Mutating a minibinder against a bacterial abasic site processing protein

Target, the abasic site processing protein: MCGAVSIQYDPALREELIKFLSEDEIKKFERNGEIVFAYWDKRPLLPIRQGNTIRILDWGNRDDKVPLPKTGWARLESLLAKKWERLKPKVVLIPAQRGCEKKVWFDLDKDIKAVLIQKDGMERVYMITEAATPEFKALTGHDRMPRLTDQYQKEQVKK

Starting binder: HMSRGERERERERERERAKRLFVRFKAEYDALKVELARLEAALAKADGSTPAEQAAMERILDIQEFLFYLENLMDLAQ

Here is the predicted structure of the unmutated complex.
């Protein structure tokens, strides 16, 4: 399963980032030019598209006391079989430039599909996974991959 | 490095492009909202066990993805 994603650092994101990250963490990402979001972070987060910018939301759930699926991922097969139906999932898009599976980073030119769950004032994003293609399995050694959009995203978006 | 005035003009061009794209897809947006509601109502009675029901759920996910894209274009155009 894809356990981390990254986006290009953009100074315009600072107001969103400061809601979740310390100044030192933000400076680190600024120096690197890239913001990394990992499911195993102390507070796991995911970026989603909102207009021409990014909104940051909690990645899944790791707390047994929260009445939401205790995972970071939604299997496509489970969504199709209506196993998430009562949570009223809504598709959102993660505009990641790279993903990471088992320490293997891979470039992305399509958004990752995810579902947003809204319940009791909480908003949680679960990355959609599907069976890996033979090519992805050869690259990462994993049987699952993030489900991607069919449309190519911007790669030359801003100067 | 772009100046402040150059960034303002670029955002205006992006907003104008987004407005043109949304106007182009408005009829499709409205039709997809109707289809989504119809599919959701039809599947409320289903248990998700048949290939036809799972194809309909896949269609629902595809519609939600496209509506999300179009709604983001609307937000950019404002």
């Amino acid at each position: 399963m894809c356990g981390a994603v990254s986006i290009q650092y953009d100074p315009a994101l600072r107001e969103e980032l400061i809601k979740f990250l310390s100044e030192d963490e933000i400076k680190k990402f600024e120096r690197n030019g890239e913001i990394v979001f990992a499911y195993w972070d102390k507070r796991p987060l995911l970026p989603i598209r909102q207009g021409n910018t990014i909104r940051i939301l909690d990645w899944g759930n790791r707390d047994d006391k929260v009445p939401l699926p205790k995972t970071g991922w939604a299997r496509l097969e489970s969504l199709l079989a209506k196993k998430w139906e009562r949570l009223k999932p809504k598709v959102v898009l993660i505009p990641a430039q790279r993903g990471c599976e088992k320490k293997v980073w891979f470039d992305l030119d399509k958004d990752i599909k995810a579902v947003l769950i809204q319940k009791d004032g909480m908003e949680r994003v679960y990355m959609i996974t599907e069976a890996a293609t033979p090519e992805f399995k050869a690259l990462t050694g994993h049987d699952r991959m993030p489900r991607l959009t069919d449309q190519y995203q911007k790669e030359q978006v801003k100067k | 490095h772009m100046s402040r005035g150059e960034r303002e003009r670029e955002r205006e061009r992006e907003r104008e492009r987004a407005k043109r794209l949304f106007v182009r897809f408005k009829a499709e947006y409205d039709a997809l909202k109707v289809e989504l509601a119809r599919l959701e109502a039809a599947l409320a009675k289903a248990d998700g066990s048949t290939p036809a029901e799972q194809a309909a759920m896949e269609r629902i996910l595809d519609i939600q993805e496209f509506l999300f894209y179009l709604e983001n274009l609307m937000d950019l155009a404002q």

All structures and binding outcomes here come from computation, and none has been measured.

1. Binder F68, in helix 2, packs against target R49, V92 and L93. Would F68->V be predicted to mature affinity? Result: Yes, by a large margin, and this variant becomes the running best. V68 keeps only the contact with target L93. Elsewhere, binder D62 gains a salt bridge to target K113, and binder D75 settles against target G51 and hydrogen-bonds to the N52 backbone, while binder E14 loses its hydrogen bond to that asparagine. The smaller side chain probably lets the helix sit more closely along the target.

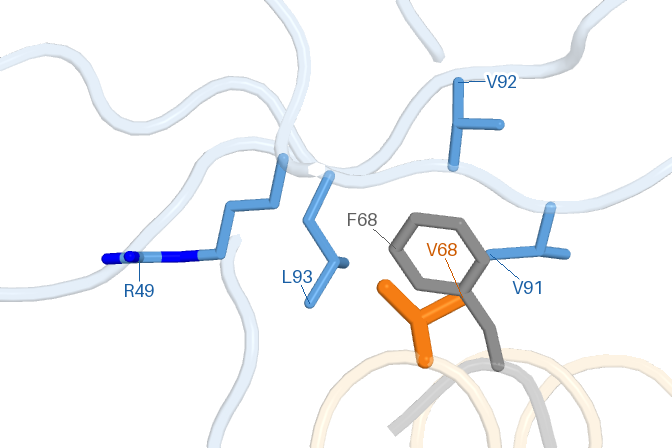
F68->V beside target R49, V91, V92 and L93, with the old side chain in gray, the new one in orange and target residues in blue. The close-ups each come from a single predicted structure, whose polar contacts are dashed; some don't hold up in repeat predictions, and the text doesn't count them.

2. Binder L73, in helix 2, has no lasting contact with the target. Is predicted binding worse or better with L73->F? Result: Worse. F73 reaches target V157, and binder Y69 gains contacts with target T149 and Q151. However, binder N72 loses its hydrogen bond to the target G51 backbone, and binder D75 stops packing on target G51 and N52. The ring may draw the helix away from that loop.

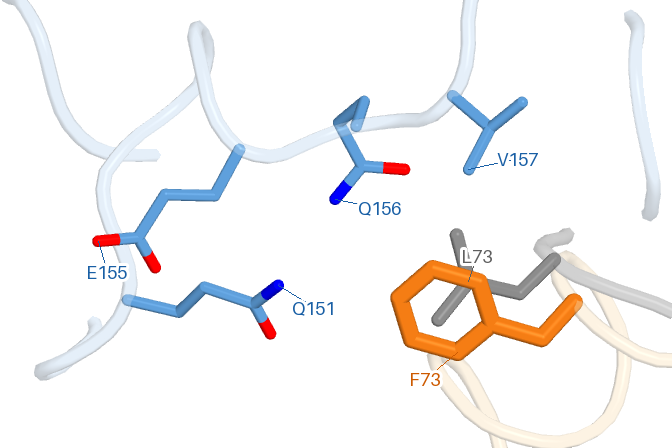
L73->F with target Q151, E155, Q156 and V157.

3. Binder L43, in helix 1, makes a backbone hydrogen bond to target K82. In helix 2, M57 rests on target L80 and K82, F66 on target Y152, and N72 on target G51, whose backbone it also hydrogen-bonds. Classify L43->M + M57->F + F66->I + N72->S as affinity-enhancing, affinity-reducing or neutral in prediction. Result: Strongly affinity-reducing, with no reliable placement of the binder. A rigid ring at 57 may fit poorly, or serine may fall short of the G51 loop, but no single mutation can be blamed.

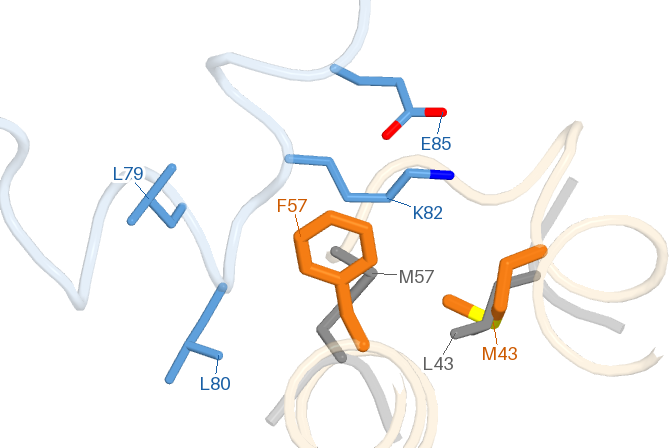
M57->F and L43->M with target L79, L80, K82 and E85.

4. Binder D75, late in helix 2, lies against target G51 and N52 and hydrogen-bonds to the N52 backbone. What is the expected binding outcome of D75->K relative to the running best? Result: Likely much impaired. The model cannot dock this variant with confidence. A long, positively charged side chain may be hard to accommodate against this loop, which follows target R49.

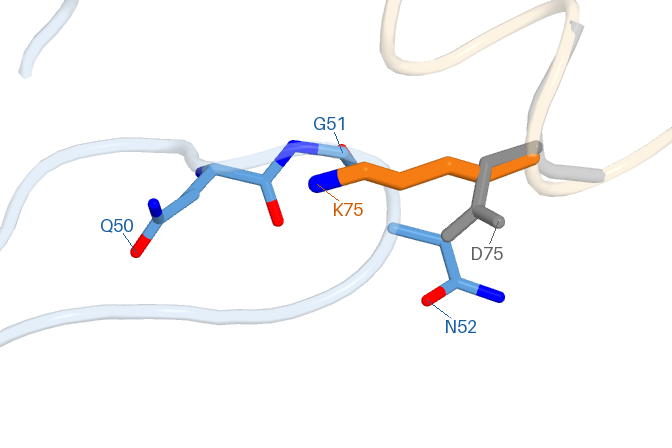
D75->K laid onto the earlier design's pose, with target Q50, G51 and N52.

5. Binder E71, in helix 2, only grazes target G51. Does predicted binding go up, go down or stay flat with E71->S? Result: Flat, so the running best stands. S71 makes no persistent target contact. The glutamate's length and charge appear to contribute little.

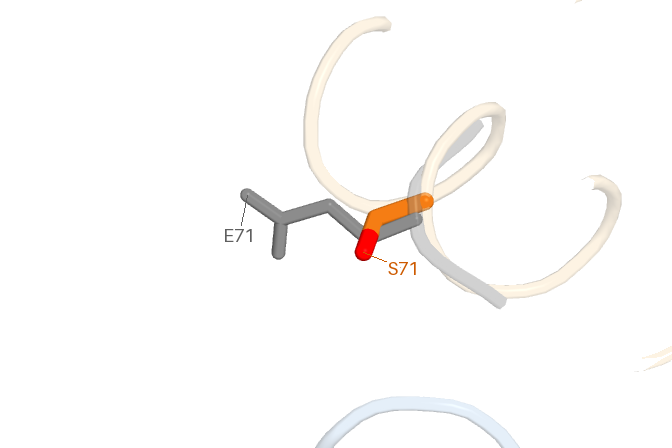
E71->S, with no target residue near enough to be drawn.

6. The same binder glutamate, at the fringe of target G51, is replaced again. Does E71->L strengthen or weaken the modelled complex? Result: It weakens it greatly, leaving no dependable binding arrangement. Since serine is tolerated, lost charge is an unlikely cause. This position may prefer a polar side chain, though the contacts do not explain so large a drop.

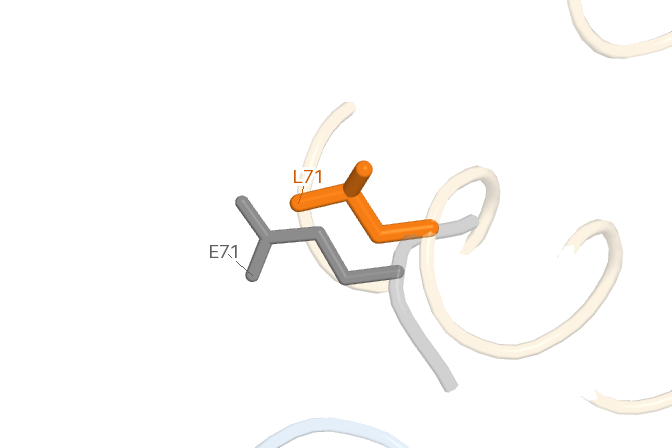
E71->L, with no target residue in range to be drawn.

7. Binder E28, in helix 1, makes no regular target contact, while A46, in the loop between the helices, hydrogen-bonds through its backbone to target K82. Binder Q64 packs on target V91 and bonds to its backbone, and F66 lies on target Y152. Would E28->Q + A46->D + Q64->V + F66->D count as affinity-maturing in prediction? Result: No, predicted affinity erodes sharply, and the binder's position becomes uncertain. Valine and aspartate both favor helices less than the residues they replace, so helix 2 may suffer, but the individual effects cannot be separated.

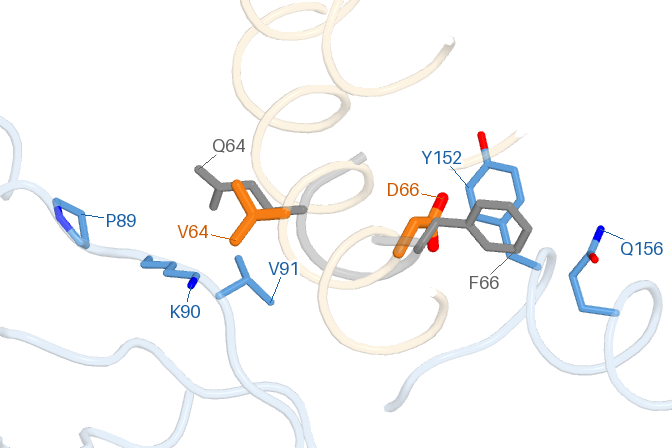
Q64->V and F66->D laid onto the earlier design's pose, with target P89, K90, V91, Y152 and Q156.

8. Binder A44, in helix 1, brushes target K82. In helix 2, D62 pairs with target K113, F66 packs on target Y152, and Y69 lightly touches target R49, L93 and D111. Is computed binding worse or better with A44->L + D62->E + F66->I + Y69->W? Result: Far worse. The binder adopts a different pose, in which W69 lies on target L79 and P89 and the other three new residues have no stable contact. The tryptophan's new packing apparently cannot make up for the original fit, though any of the mutations could drive the move.

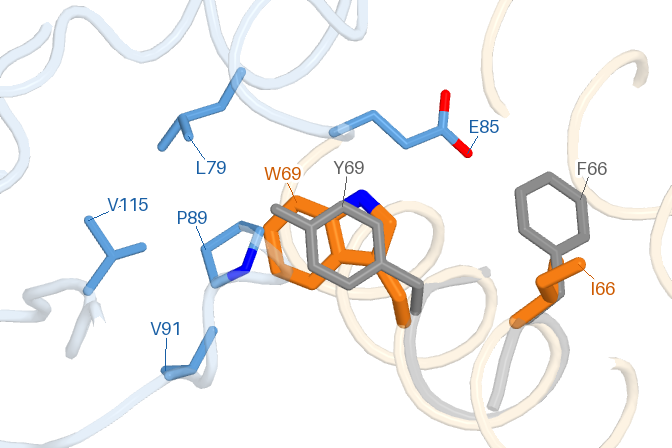
Y69->W and F66->I, with the old binder laid onto the new pose, beside target L79, E85, P89, V91 and V115.

9. Binder E28, in helix 1, has no sustained contact with the target. Is E28->D predicted to be affinity-enhancing, affinity-reducing or neutral? Result: Neutral. D28 also stays clear of the target, although binder F25 now packs on target V157. Shortening a side chain that keeps its charge and has no partner probably changes little.

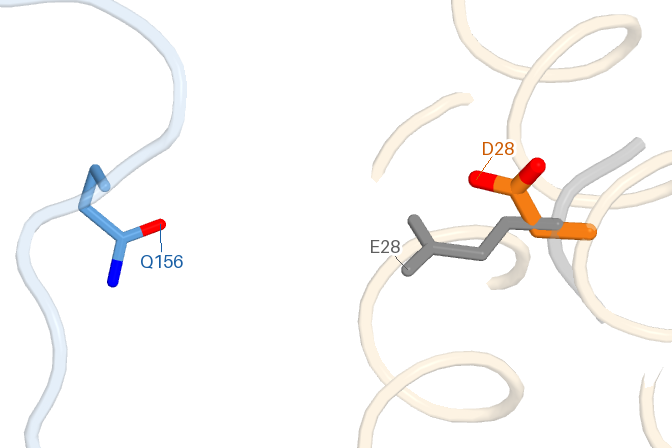
E28->D with target Q156.

10. Binder L70, in helix 2, does not consistently touch the target. How is L70->M expected to bind relative to the running best? Result: Likely comparably, and the mutation is not kept. M70 makes no lasting contact either, but the pose shifts. Binder L61 leaves target V91, and binder Q64 and D75 lose their hydrogen bonds to the backbones of target V91 and N52. These interactions therefore seem dispensable.

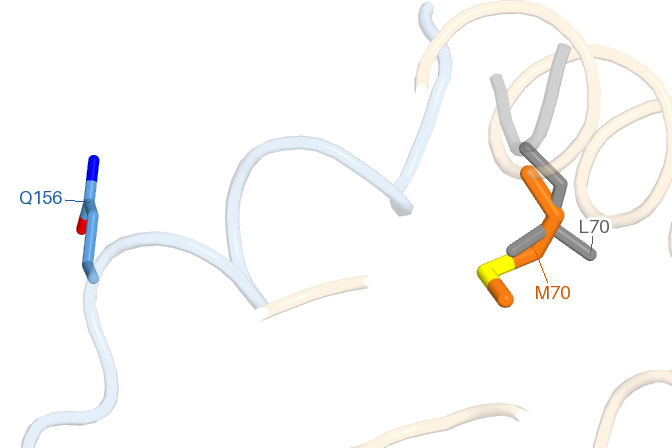
L70->M with target Q156.

11. Binder Y69 makes only glancing contact with target R49, L93 and D111. Up, down or flat: how does Y69->F affect predicted binding? Result: Far down, with no trustworthy pose. Only a hydroxyl is removed, and it may suit the charged surroundings better than a bare ring does. The tryptophan in variant 8 also lacks it. Still, such faint contacts do not account for the size of the loss.

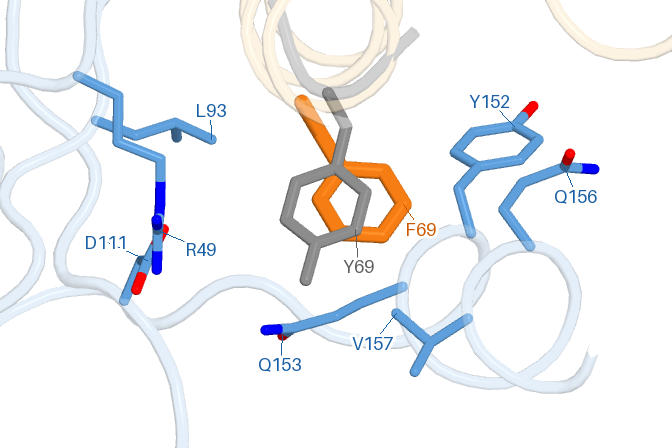
Y69->F laid onto the earlier design's pose, with target R49, L93, D111, Y152, Q153, Q156 and V157.

12. Binder F25, in helix 1, has no steady partner on the target. Is F25->Y predicted to strengthen or weaken the complex? Result: It weakens it. Y25 finds no partner either. Binder Y69 gains packing on target Q151 and Q156, and binder L76 on target V157, but binder N72 loses its hydrogen bond to the target G51 backbone. The effect is probably indirect and resembles variant 2, where contacts near target V157 come with the loss of this same bond.

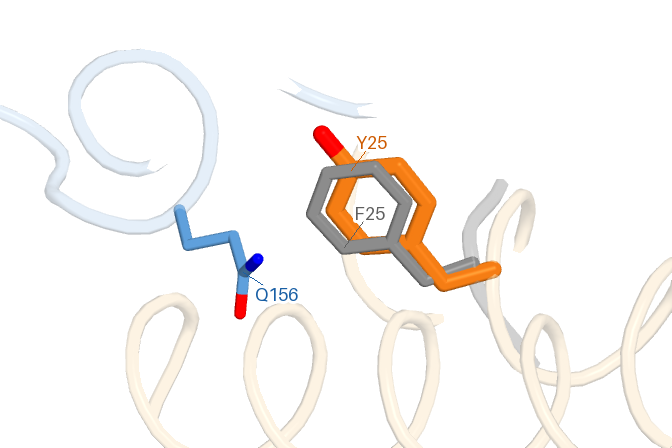
F25->Y with target Q156.

13. Binder R17 and F25, in helix 1, do not regularly meet the target. In helix 2, E65 packs on target L93, K113 and T149 and forms a salt bridge with K113, while N72 packs on target G51 and bonds to its backbone. Would R17->Q + F25->A + E65->D + N72->T be expected to mature affinity? Result: No, it is expected to erode it severely, and no convincing complex emerges. Shorter side chains at 65 and 72 may fail to reach their partners, and alanine at 25 may loosen the binder's own packing. None of these causes is tested alone.

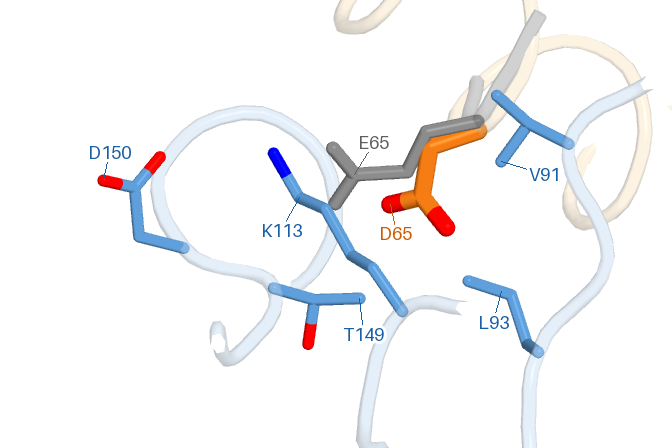
E65->D laid onto the earlier design's pose, with target V91, L93, K113, T149 and D150.

14. Binder D47, in the loop, skims target A81 and K82. Binder Q64 packs and hydrogen-bonds at target V91, F66 rests on target Y152, and D75 engages target G51 and N52. Is modelled binding worse or better with D47->F + Q64->I + F66->Y + D75->L? Result: Neither, and the running best stays. The pose is different, however. Y66 hydrogen-bonds to target K82 and E85 and packs on E85 and K88, L75 grazes target V91 and K113, and F47 and I64 have no lasting contact. The new interactions may offset those lost, so this says little about how the mutations suit the original pose.

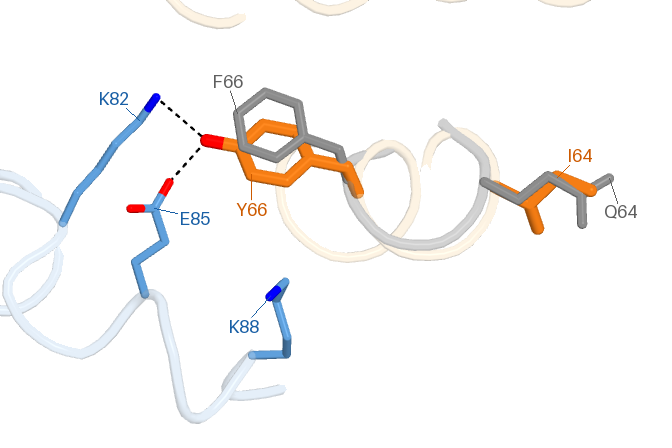
F66->Y and Q64->I, with the old binder laid onto the new pose, beside target K82, E85 and K88.

15. Binder D47 sits at the interface's edge, just touching target A81 and K82. Classify the predicted effect of D47->E as affinity-enhancing, affinity-reducing or neutral. Result: Neutral. E47 touches the same residues just as lightly. The extra methylene brings no salt bridge to target K82, which probably explains the lack of change.

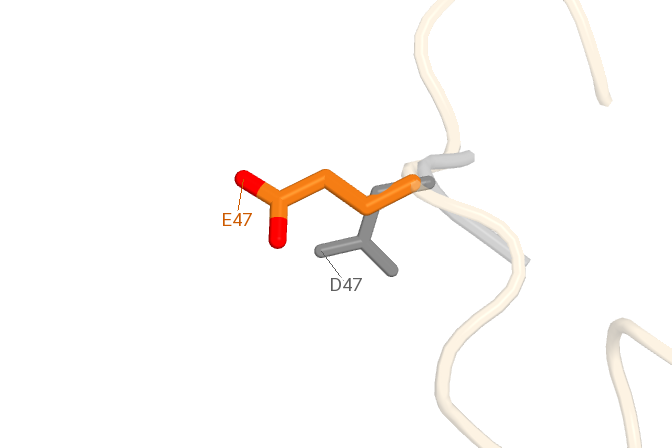
D47->E, with no target residue close enough to be drawn.

16. Binder E65 lies against target L93, K113 and T149, with a salt bridge to K113. Report the expected binding outcome of E65->F relative to the running best. Result: Likely improved, and this variant is the new running best. F65 packs on target V91, L93, K113 and I128. The pose shifts, binder D62 adds a salt bridge to target R147, and binder Y69 and N72 gain packing on target Q151 and R49, respectively. Binder L61 loses its packing on target V91, Q64 its hydrogen bond there, and D75 its packing on target N52. A ring probably suits this largely nonpolar patch better than a carboxylate, while binder D62 still pairs with the lysine.

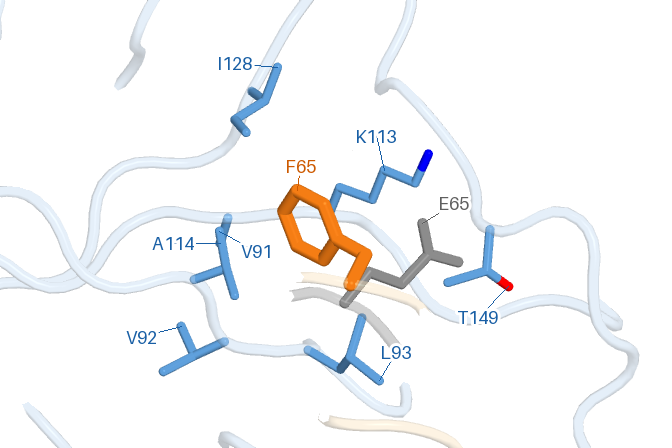
E65->F with target V91, V92, L93, K113, A114, I128 and T149.

17. Binder A46, in the loop, hydrogen-bonds to target K82 through its backbone. Is predicted binding up, down or flat with A46->Q? Result: Flat, so alanine stays. Q46 keeps the bond, plausibly because it does not require a particular side chain. Binder Y69 gains a hydrogen bond to target E155, while binder M57 loses its packing on target K82.

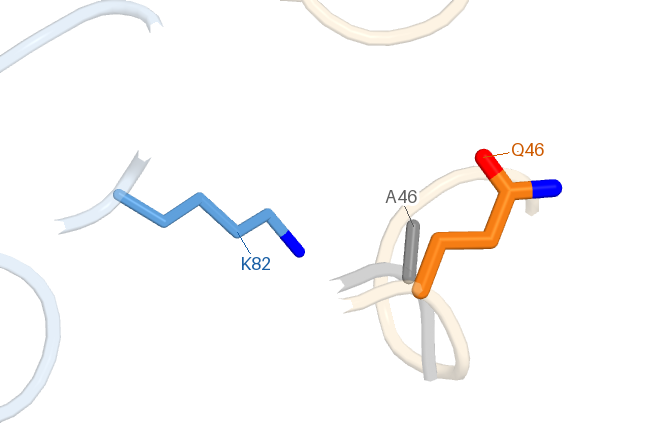
A46->Q with target K82.

18. Binder L43 makes a backbone hydrogen bond to target K82, and D47 brushes target A81 and K82. Binder F66 now packs on target Q151, and D75 bonds to the target N52 backbone. Does L43->N + D47->K + F66->R + D75->A strengthen or weaken the computed complex? Result: It strengthens it, and all four mutations are carried forward. N43 keeps the backbone bond, K47 remains marginal, R66 only grazes target Q151, and A75 trades the hydrogen bond for packing on target G51. A small alanine may fit snugly against that glycine, unlike the lysine of variant 4, but no one mutation can take the credit.

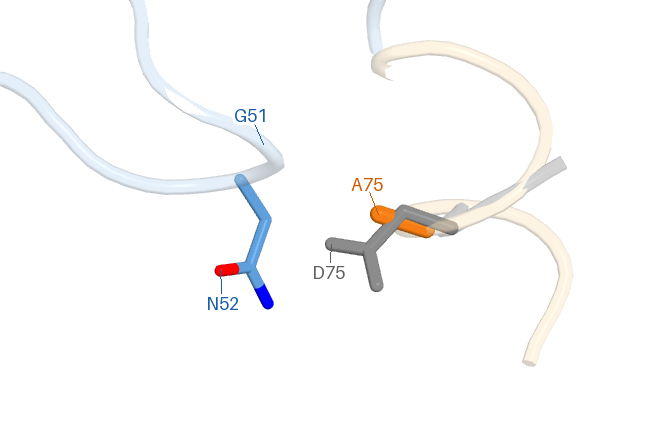
D75->A with target G51 and N52.

The best design overall carries L43->N + D47->K + E65->F + F66->R + V68 from F68->V + D75->A. It is predicted to bind far better than the starting binder, with a confidently modelled interface.

Final binder: HMSRGERERERERERERAKRLFVRFKAEYDALKVELARLEAANAKAKGSTPAEQAAMERILDIQFRLVYLENLMALAQ

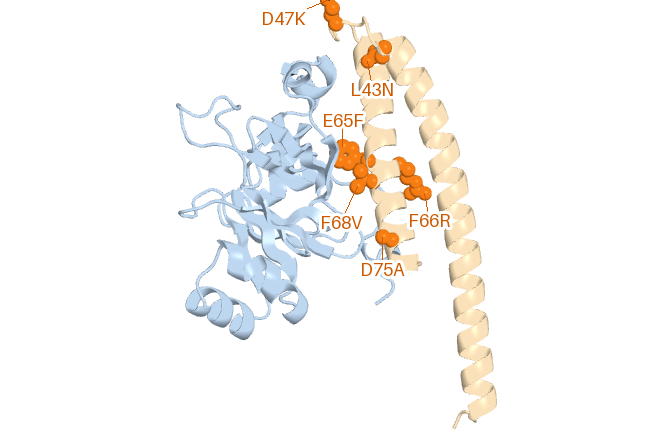
The whole final complex, with the target in pale blue, the binder in pale orange and side chains that differ from the start as orange spheres.

The predictions favor a binder whose second helix covers the target's nonpolar strand surface at V91, L93 and I128, with an aromatic ring at binder position 65 and a compact hydrophobic side chain at 68. These two choices have the clearest support, since each improves predicted binding as a single mutation. Beside them, acidic binder residues meet target cations, D62 pairing with K113 and R147, and E58 with R147.

At one end of the interface, binder Q54, M57 and E58 rest on target L80, and the backbones of binder 43 and 46 hold target K82. At the other, the predictions favor an asparagine at binder 72 that bonds to the target G51 backbone, and they accommodate a small residue at 75. Tyrosine is preferred at binder 69, which ends up against target Q151 and Q156, while binder L73 meets target Q156 and binder L76 meets target N52 and V157.

The predictions argue against phenylalanine at binder 68, 69 or 73, leucine at 71, lysine at 75 and tyrosine at 25. They also give reason to be wary of added peripheral contacts that come at the cost of the hydrogen bond to target G51.